# Comparing antibody variants against a DUF3795 domain-containing protein

The target, a DUF3795 domain-containing protein: MARSRPNPGRQSLIRNSSSSPKTFSQRRFMEEEIISVCGLLCSSCDIMEATTKKEVAQRIVDWFRKEQDQEVNIEDIKCDGCRGDRTMHWSPDCWILKCCVDDRGLDYCNECADFPCQKLIDWSKESKGYAHALERLKELKRNPS

The starting antibody Fv: VH: QVQLQESGPGLVKPSETLSLTCTVSGFPVSRYDNHWVRQAPGKGLEWLGVIDHEGLKYYNTPFTSRLTISVDTSKNQFSLKLSSVTAADTAVYYCAREDDDPLDHWGQGTLVTVSS VL: EIVLTQSPDFQSVTPKEKVTITCRASQSISSNLHWYQQKPDQSPKLLIKHASKLESGIPSRFSGSGSGTDFTLTINSLEAEDAATYYCQQSNIWPLTFGQGTKLEIK

In silico complex, binder last:
Amino acid sequence: MARSRPNPGRQSLIRNSSSSPKTFSQRRFMEEEIISVCGLLCSSCDIMEATTKKEVAQRIVDWFRKEQDQEVNIEDIKCDGCRGDRTMHWSPDCWILKCCVDDRGLDYCNECADFPCQKLIDWSKESKGYAHALERLKELKRNPS
Amino acid sequence: QVQLQESGPGLVKPSETLSLTCTVSGFPVSRYDNHWVRQAPGKGLEWLGVIDHEGLKYYNTPFTSRLTISVDTSKNQFSLKLSSVTAADTAVYYCAREDDDPLDHWGQGTLVTVSS
Amino acid sequence: EIVLTQSPDFQSVTPKEKVTITCRASQSISSNLHWYQQKPDQSPKLLIKHASKLESGIPSRFSGSGSGTDFTLTINSLEAEDAATYYCQQSNIWPLTFGQGTKLEIK
Repeated sequence: MARSRPNPGRQSLIRNSSSSPKTFSQRRFMEEEIISVCGLLCSSCDIMEATTKKEVAQRIVDWFRKEQDQEVNIEDIKCDGCRGDRTMHWSPDCWILKCCVDDRGLDYCNECADFPCQKLIDWSKESKGYAHALERLKELKRNPS
Repeated sequence: QVQLQESGPGLVKPSETLSLTCTVSGFPVSRYDNHWVRQAPGKGLEWLGVIDHEGLKYYNTPFTSRLTISVDTSKNQFSLKLSSVTAADTAVYYCAREDDDPLDHWGQGTLVTVSS
Repeated sequence: EIVLTQSPDFQSVTPKEKVTITCRASQSISSNLHWYQQKPDQSPKLLIKHASKLESGIPSRFSGSGSGTDFTLTINSLEAEDAATYYCQQSNIWPLTFGQGTKLEIK
């Protein structure tokens, strides 16, 4: 079963913590935009950031304990992205990842002839963050590059 | 000094288009998610929609056919257009900035009355 | 869409008393719940973010708690300037929604 993302109504727990993001200018120049197969913004994903920042990983562990009554191993709080090392992925059994990458050989769902498919639409209604991801892929299809 | 301020006509005739502009200062309009919220006299808060920092838009369900939110980065403004208004659209209209989900800064609000 | 139901709708309160306002969500929203204060003829002001985090500049007599579907705003030792209407708001799912409001008046 694919692991849930922490707080699916938001892309990042970091913005809620005492670790405030840098100014827009500094954040913009320091971070490369990385978009997942489903349209989530990996460069703003707290699980990807937690891969290299232990304080962030600990806050995610605390979130799971408090909000989901679930203990997770801090060393499992990591993600190398959908096109990275699958063993370094937070949700290696993700159905979108399997469909998009493994079954269809695509980089993004918006390259699929069936895009946006009904399963993806239904998934997008589960949270604000997933709705945002789908709209990002639609916009990229309208305005490529 | 983060500030948001609504401007536009306070009186709009039924069937016409309500048009408001939010002028922001202390932050770039293109770097935050910016929302419109309204409040009918004596009533609660009603979320209308958002234009996000990527230019993507989300509208509350009853307004999807009538509402347009847009941004003008050169003027540091974002705008609301609500077409085919009726008396039910009479409200105080607020613009608000989102910082990581909550609406942390609000404009002062502007009353728009829809009346013949 | 997520319905937020606040309780009570109205409460008349003596200064220095403890006040508790609840917000119940129609489905789980984790901690994606925020509290606002609106004084007469003013815009809303953010008090509590993410269920329990006090916004900068807000007096420590305000606190929030809860997760999932049941959330509480607490004012420990009410001050006269706390007479206002209080709203909860969820940010878990589009559309964003507000509770119907709780009006506090001073006796």

The site includes the target's helical residues Lys128, His132, Glu135, Arg136 and Glu139, another helical patch at Glu67, and part of its N-terminal region. Antibody residues are marked VH or VL and numbered sequentially along each chain; unmarked residues belong to the target.

All structures and binding effects here are computed, not measured. Each variant is built on and compared with the incumbent, the best design so far.

## 1. VH Asp100Tyr + VL Asn32Asp

VH Asp100 rests against Arg15, and VL Asn32 grazes Arg10. What follows when one loses a negative charge and the other gains one?

The variant is predicted to bind worse. It has no reliable pose, so contacts cannot explain the loss.

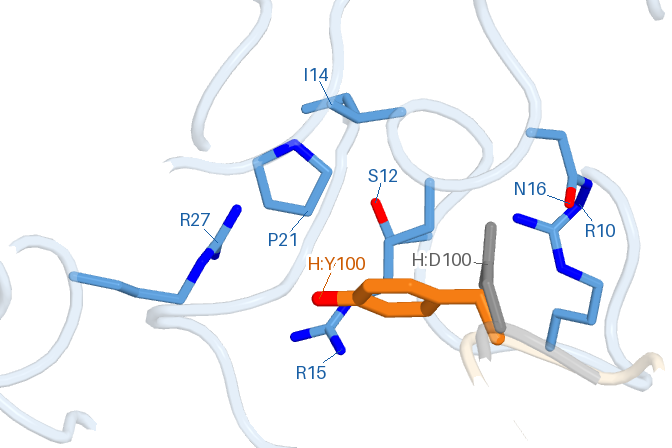
VH Asp100Tyr overlaid on the incumbent's pose near Arg10 and Arg15, with the old side chain gray, the new one orange and target residues blue. The close-ups each come from a single predicted structure, whose polar contacts are dashed; the discussion ignores those that don't recur across predictions.

## 2. VH Pro28Ser + VH Tyr32Val

In CDR-H1, VH Pro28 makes no lasting contact, while VH Tyr32 lies against Phe24. How do serine and valine compare?

They come out behind in the prediction. The antibody's placement is uncertain, though losing an aromatic partner for Phe24 may contribute.

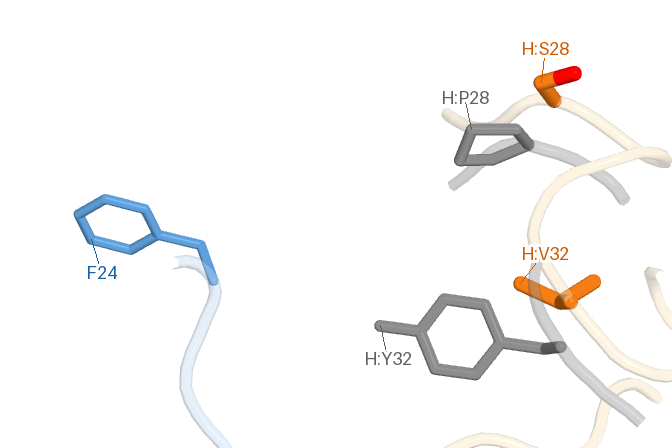
VH Pro28Ser + VH Tyr32Val, shown with Phe24.

## 3. VH Tyr58Arg + VL Ile93Val

VH Tyr58 leans on His132 and Glu135, and VL Ile93 on Ser127. What happens when the ring becomes a cation and the isoleucine shortens?

Binding is predicted to be worse. Arginine could in principle pair with Glu135, but no dependable pose emerges to support that.

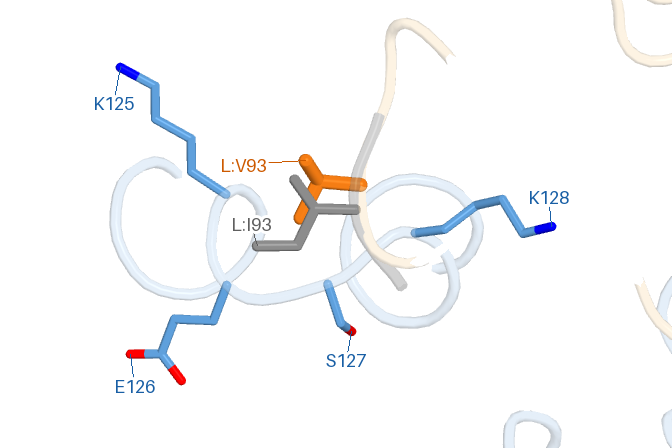
VL Ile93Val beside Glu126, Ser127 and Lys128.

## 4. VH Tyr58Phe + VL Ser30Asn

VH Tyr58 contacts His132 and Glu135, while VL Ser30 only brushes Glu67 and Gln68. What comes of removing the ring's hydroxyl and replacing serine with an amide?

This variant is predicted to bind better and becomes the incumbent. In a shifted pose, VH Phe58 covers Ala131 as well as His132 and Glu135, and VL Asn30 hydrogen-bonds to Gln68. VL Ser31 gains a backbone hydrogen bond to Glu67, while VL Asn92 loses its own to Lys128. A nonpolar ring plausibly suits alanine's methyl group, and asparagine reaches farther than serine, but their contributions cannot be separated.

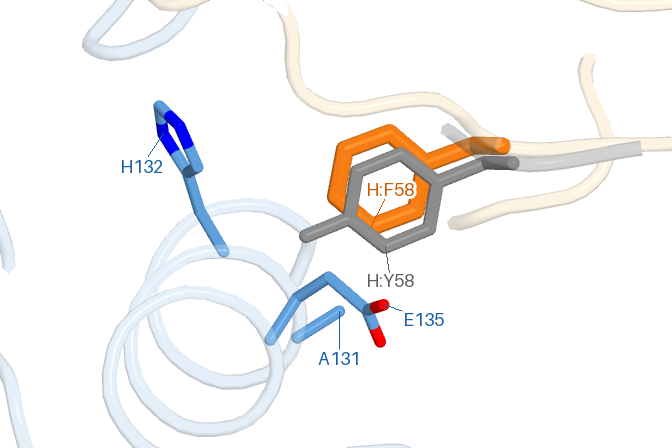
VH Tyr58Phe with Ala131, His132 and Glu135.

## 5. VH His53Trp + VL Trp94Tyr

VH His53 has no steady partner, and VL Trp94 sits against Lys128. What is the effect of enlarging the first aromatic side chain and shrinking the second?

The pair comes out far ahead in the prediction, and both changes carry forward. The pose shifts, with VH Trp53 meeting Leu41. VL Tyr94 fits against Lys128, Ala131 and His132, and hydrogen-bonds to that histidine. VH Asp52 now packs against His132 too. At Lys128, the VH Glu98 salt bridge and VL Asn92 backbone bond are regained, while the VL Ser91 bond is lost. New hydrophobic contact and a closer fit around His132 may both help.

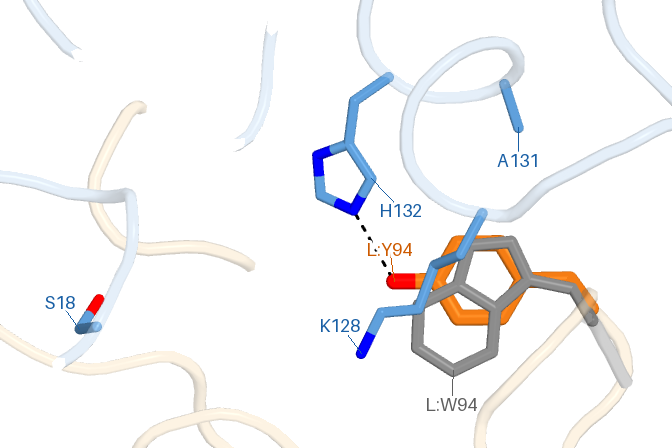
VL Trp94Tyr among Lys128, Ala131 and His132.

## 6. VH Arg31His + VH Phe58Ser

VH Arg31 touches Arg27 despite their like charges, and VH Phe58 covers Ala131, His132 and Glu135. How does easing that repulsion balance against removing the ring?

The variant is predicted to bind far worse. VH His31 merely skims Lys22, and VH Ser58 scarcely reaches Glu135. Lost packing probably outweighs any electrostatic relief.

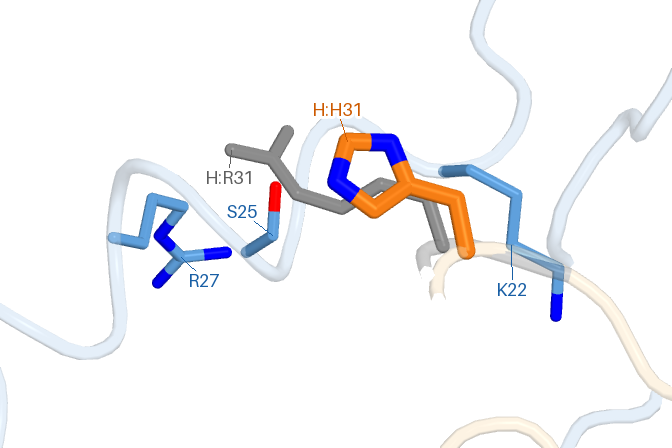
VH Arg31His near Lys22, Ser25 and Arg27.

## 7. VH Trp53His + VH Phe58Glu

VH Trp53 rests on Leu41, and VH Phe58 on the helix around His132. How do more polar side chains fare here?

They come out far behind in the prediction, without a trustworthy pose. Histidine made no steady contact here earlier, and glutamate would bring negative charge near Glu135, so either could be costly.

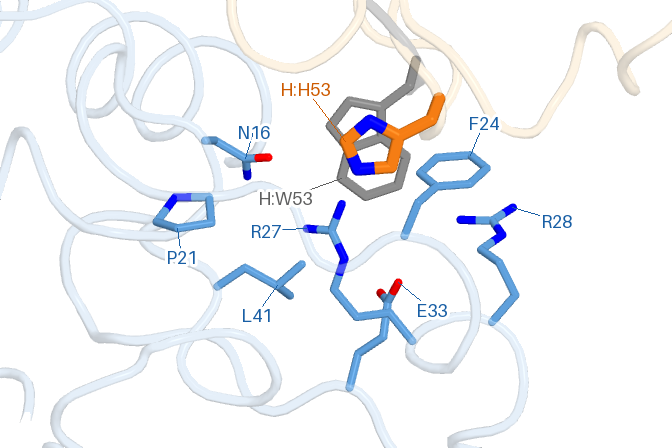
VH Trp53His with Phe24, Arg27 and Leu41.

## 8. VH Phe58Tyr + VH Asp100Glu

VH Phe58 meets Ala131, His132 and Glu135, while VH Asp100 now touches Ser18. What difference do an added hydroxyl and an added methylene make?

Predicted binding is far worse. The antibody adopts another pose, where VH Tyr58 lacks a steady partner and VH Glu100 grazes Arg3. Tyrosine packed at this position in the starting design, so the contacts do not readily explain so large a loss.

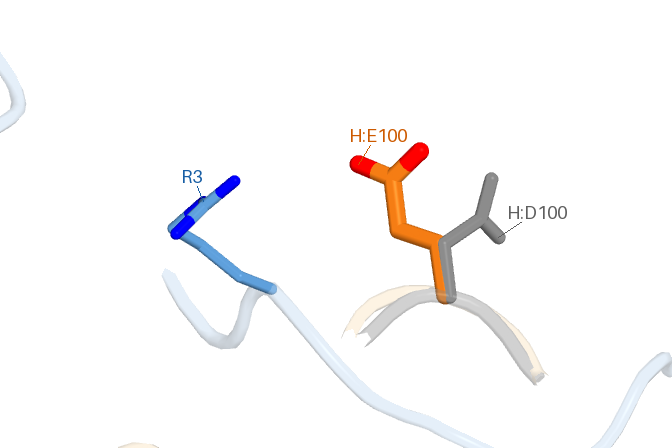
VH Asp100Glu near Arg3, with the incumbent overlaid on the new pose.

## 9. VH Phe58Glu + VL His50Ser

VH Phe58 lies on Ala131, His132 and Glu135, whereas VL His50 has no lasting contact. What if glutamate replaces the phenyl ring while VH Trp53 stays and VL His50 shrinks?

This combination is predicted to bind far worse. In a different pose, VH Glu58 hydrogen-bonds to Ser25, and VL Ser50 remains unengaged. Lost packing and repulsion from Glu135 may disfavor the earlier arrangement.

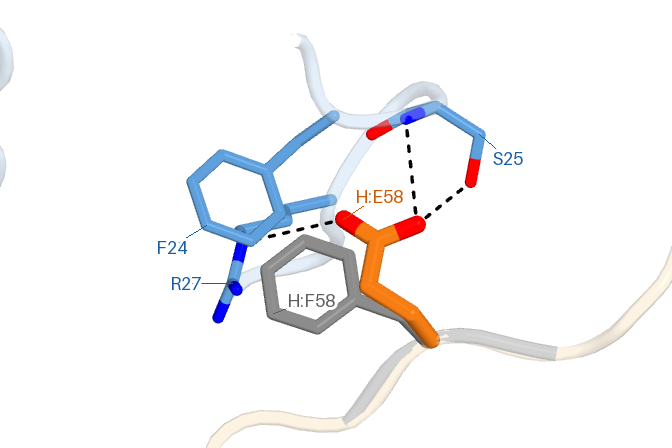
VH Phe58Glu near Phe24, Ser25 and Arg27, with the incumbent overlaid on the new pose.

## 10. VH Trp53His + VH Phe58Asp

VH Trp53 contacts Leu41, and VH Phe58 the patch beside Glu135. Does pairing histidine with aspartate differ from pairing it with glutamate?

This variant also falls far behind the incumbent in the prediction. No pose is convincing, but the shorter acid presumably shares glutamate's drawbacks, and the tryptophan is again missing.

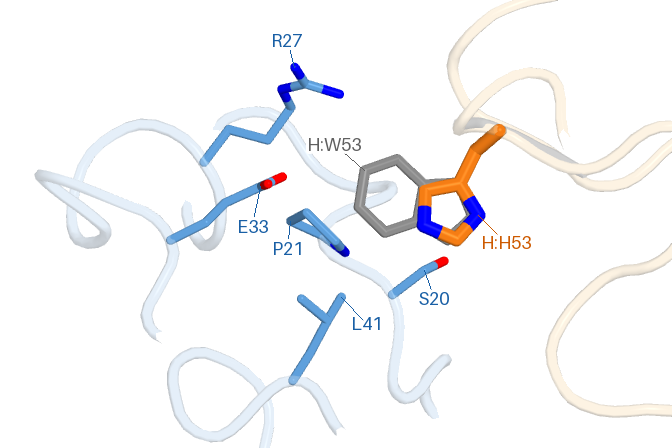
VH Trp53His overlaid on the incumbent's pose near Pro21, Arg27 and Leu41.

## 11. VH Phe58Tyr + VH Glu98Lys

VH Phe58 sits against the His132 helix, and VH Glu98 forms a salt bridge with Lys128. What results from restoring the hydroxyl and reversing the charge?

The antibody is predicted to bind far worse. It sits differently, and neither new residue holds a contact. Repulsion from Lys128 is plausible, although variant 8 shares the tyrosine change and loses heavily without a charge reversal.

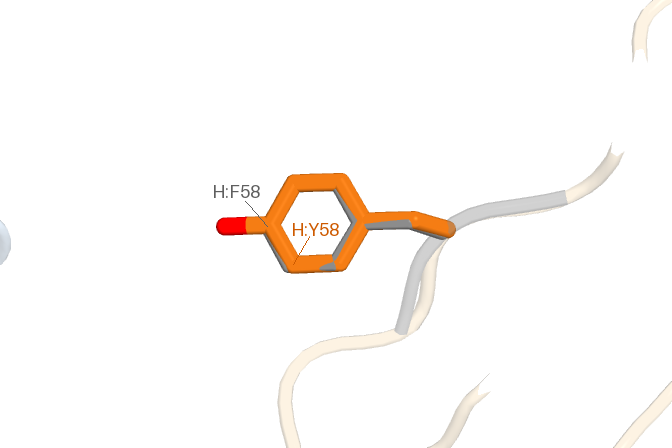
VH Phe58Tyr, with the incumbent overlaid on the new pose and no target residue close enough to draw.

## 12. VH Phe58Asn + VL Asn30Tyr

VH Phe58 covers Ala131, His132 and Glu135, and VL Asn30 hydrogen-bonds to Gln68. What if a ring becomes an amide and an amide becomes a ring?

The exchange comes out behind in the prediction. VH Asn58 only brushes Ala131 and Glu135, while VL Tyr30 trades the hydrogen bond for packing against Pro8 and Gln68. VH Trp53 also gains contact with Arg27. These additions may partly offset the missing phenyl ring.

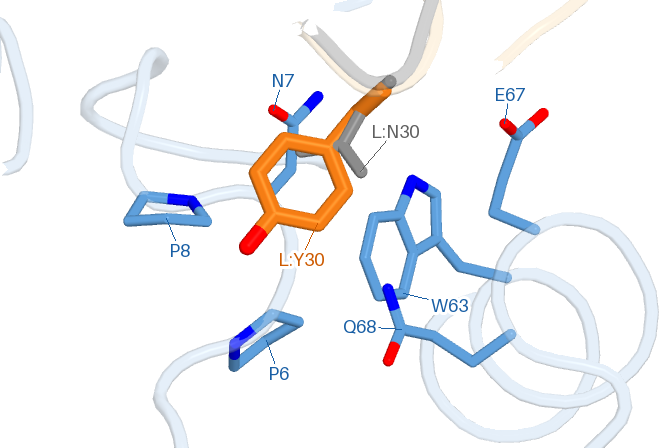
VL Asn30Tyr with Pro8, Glu67 and Gln68.

## 13. VH Glu54Ser + VL Tyr94Phe

VH Glu54 makes a salt bridge with Arg136, and VL Tyr94 hydrogen-bonds to His132 alongside its ring contacts. How does the design fare without that carboxylate and phenolic hydroxyl?

It is predicted to bind worse. VH Ser54 has no steady contact, and VL Phe94 keeps the packing against Lys128, Ala131 and His132 without the hydrogen bond. Polar interactions therefore seem to matter, though their separate shares are unknown.

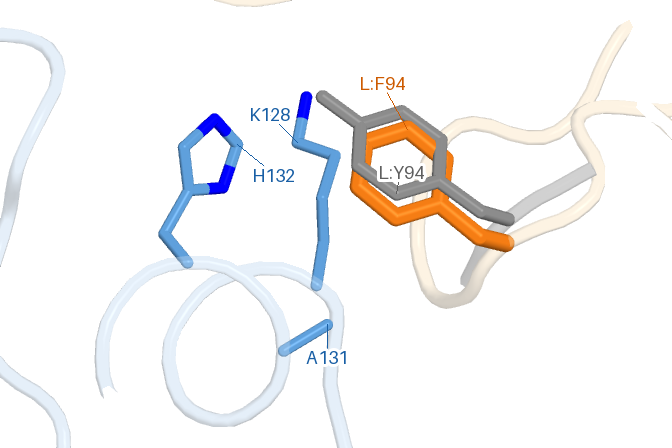
VL Tyr94Phe beside Lys128, Ala131 and His132.

## 14. VH Asp100Phe + VH Asp101Tyr

In CDR-H3, VH Asp100 touches Ser18, and VH Asp101 forms a salt bridge with Lys128. How do aromatics compare with these acids?

The prediction puts them far behind. The pose shifts, with VH Phe100 against Ser12 and Asn16, and VH Tyr101 against Lys128. Packing beside the lysine is probably a poor substitute for balancing its charge.

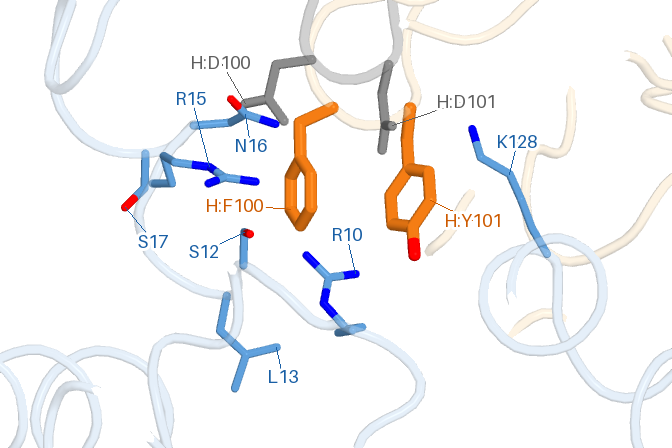
VH Asp100Phe + VH Asp101Tyr with Ser12, Asn16 and Lys128.

## 15. VH Leu56Arg + VL Tyr94Asp

VH Leu56 lies along Glu135, Arg136 and Glu139, while VL Tyr94 engages Lys128, Ala131 and His132. What do charged replacements do on this charged helix?

They are predicted to make binding far worse. In a different pose, VH Arg56 packs against and hydrogen-bonds to His132, and VL Asp94 finds no steady partner. Charge alone apparently cannot replace the fit of the original side chains.

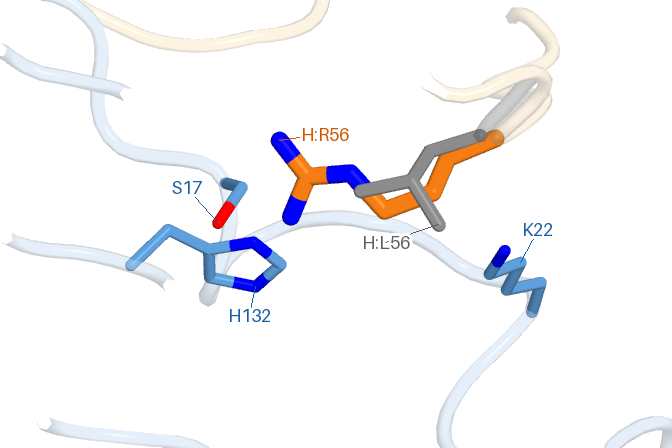
VH Leu56Arg near Ser17, Lys22 and His132, with the incumbent overlaid on the new pose.

## What the target wants from a binder

The best design overall is variant 5, which carries VH His53Trp + VH Tyr58Phe + VL Ser30Asn + VL Trp94Tyr. It is predicted to bind far better than the start, with a confidently modelled interface.

Its sequence: VH: QVQLQESGPGLVKPSETLSLTCTVSGFPVSRYDNHWVRQAPGKGLEWLGVIDWEGLKFYNTPFTSRLTISVDTSKNQFSLKLSSVTAADTAVYYCAREDDDPLDHWGQGTLVTVSS VL: EIVLTQSPDFQSVTPKEKVTITCRASQSINSNLHWYQQKPDQSPKLLIKHASKLESGIPSRFSGSGSGTDFTLTINSLEAEDAATYYCQQSNIYPLTFGQGTKLEIK

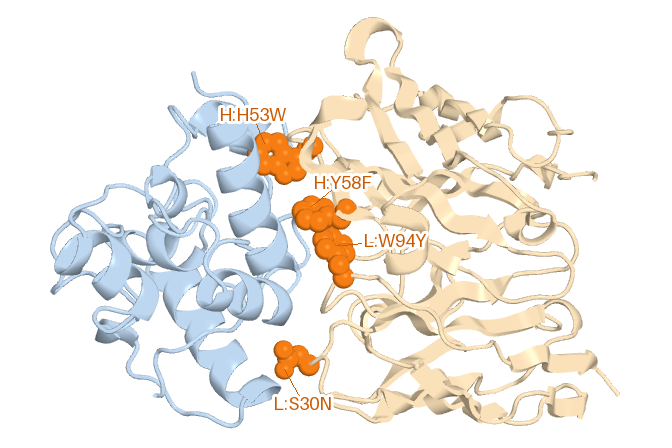
The final complex, with the target pale blue, the antibody pale orange and side chains that differ from the start as orange spheres.

The predictions favor a binder centered on the helix from Lys128 to Glu139. Acids at VH 98 and VH 101 pair with Lys128, an acid at VH 54 pairs with Arg136, and VH Asp52 hydrogen-bonds to His132. Uncharged side chains supply most of the packing: phenylalanine at VH 58, leucine at VH 56, and a hydrogen-bonding tyrosine at VL 94. Beyond the helix, the favored design places a large aromatic at VH 53 against Leu41 and an amide at VL 30 against Gln68.

Because changes come in pairs, each preference is an inference. The predictions argue against small, polar or charged replacements for VH Phe58, charges at VH 56 and VL 94, and removal of the acids facing Lys128 and Arg136.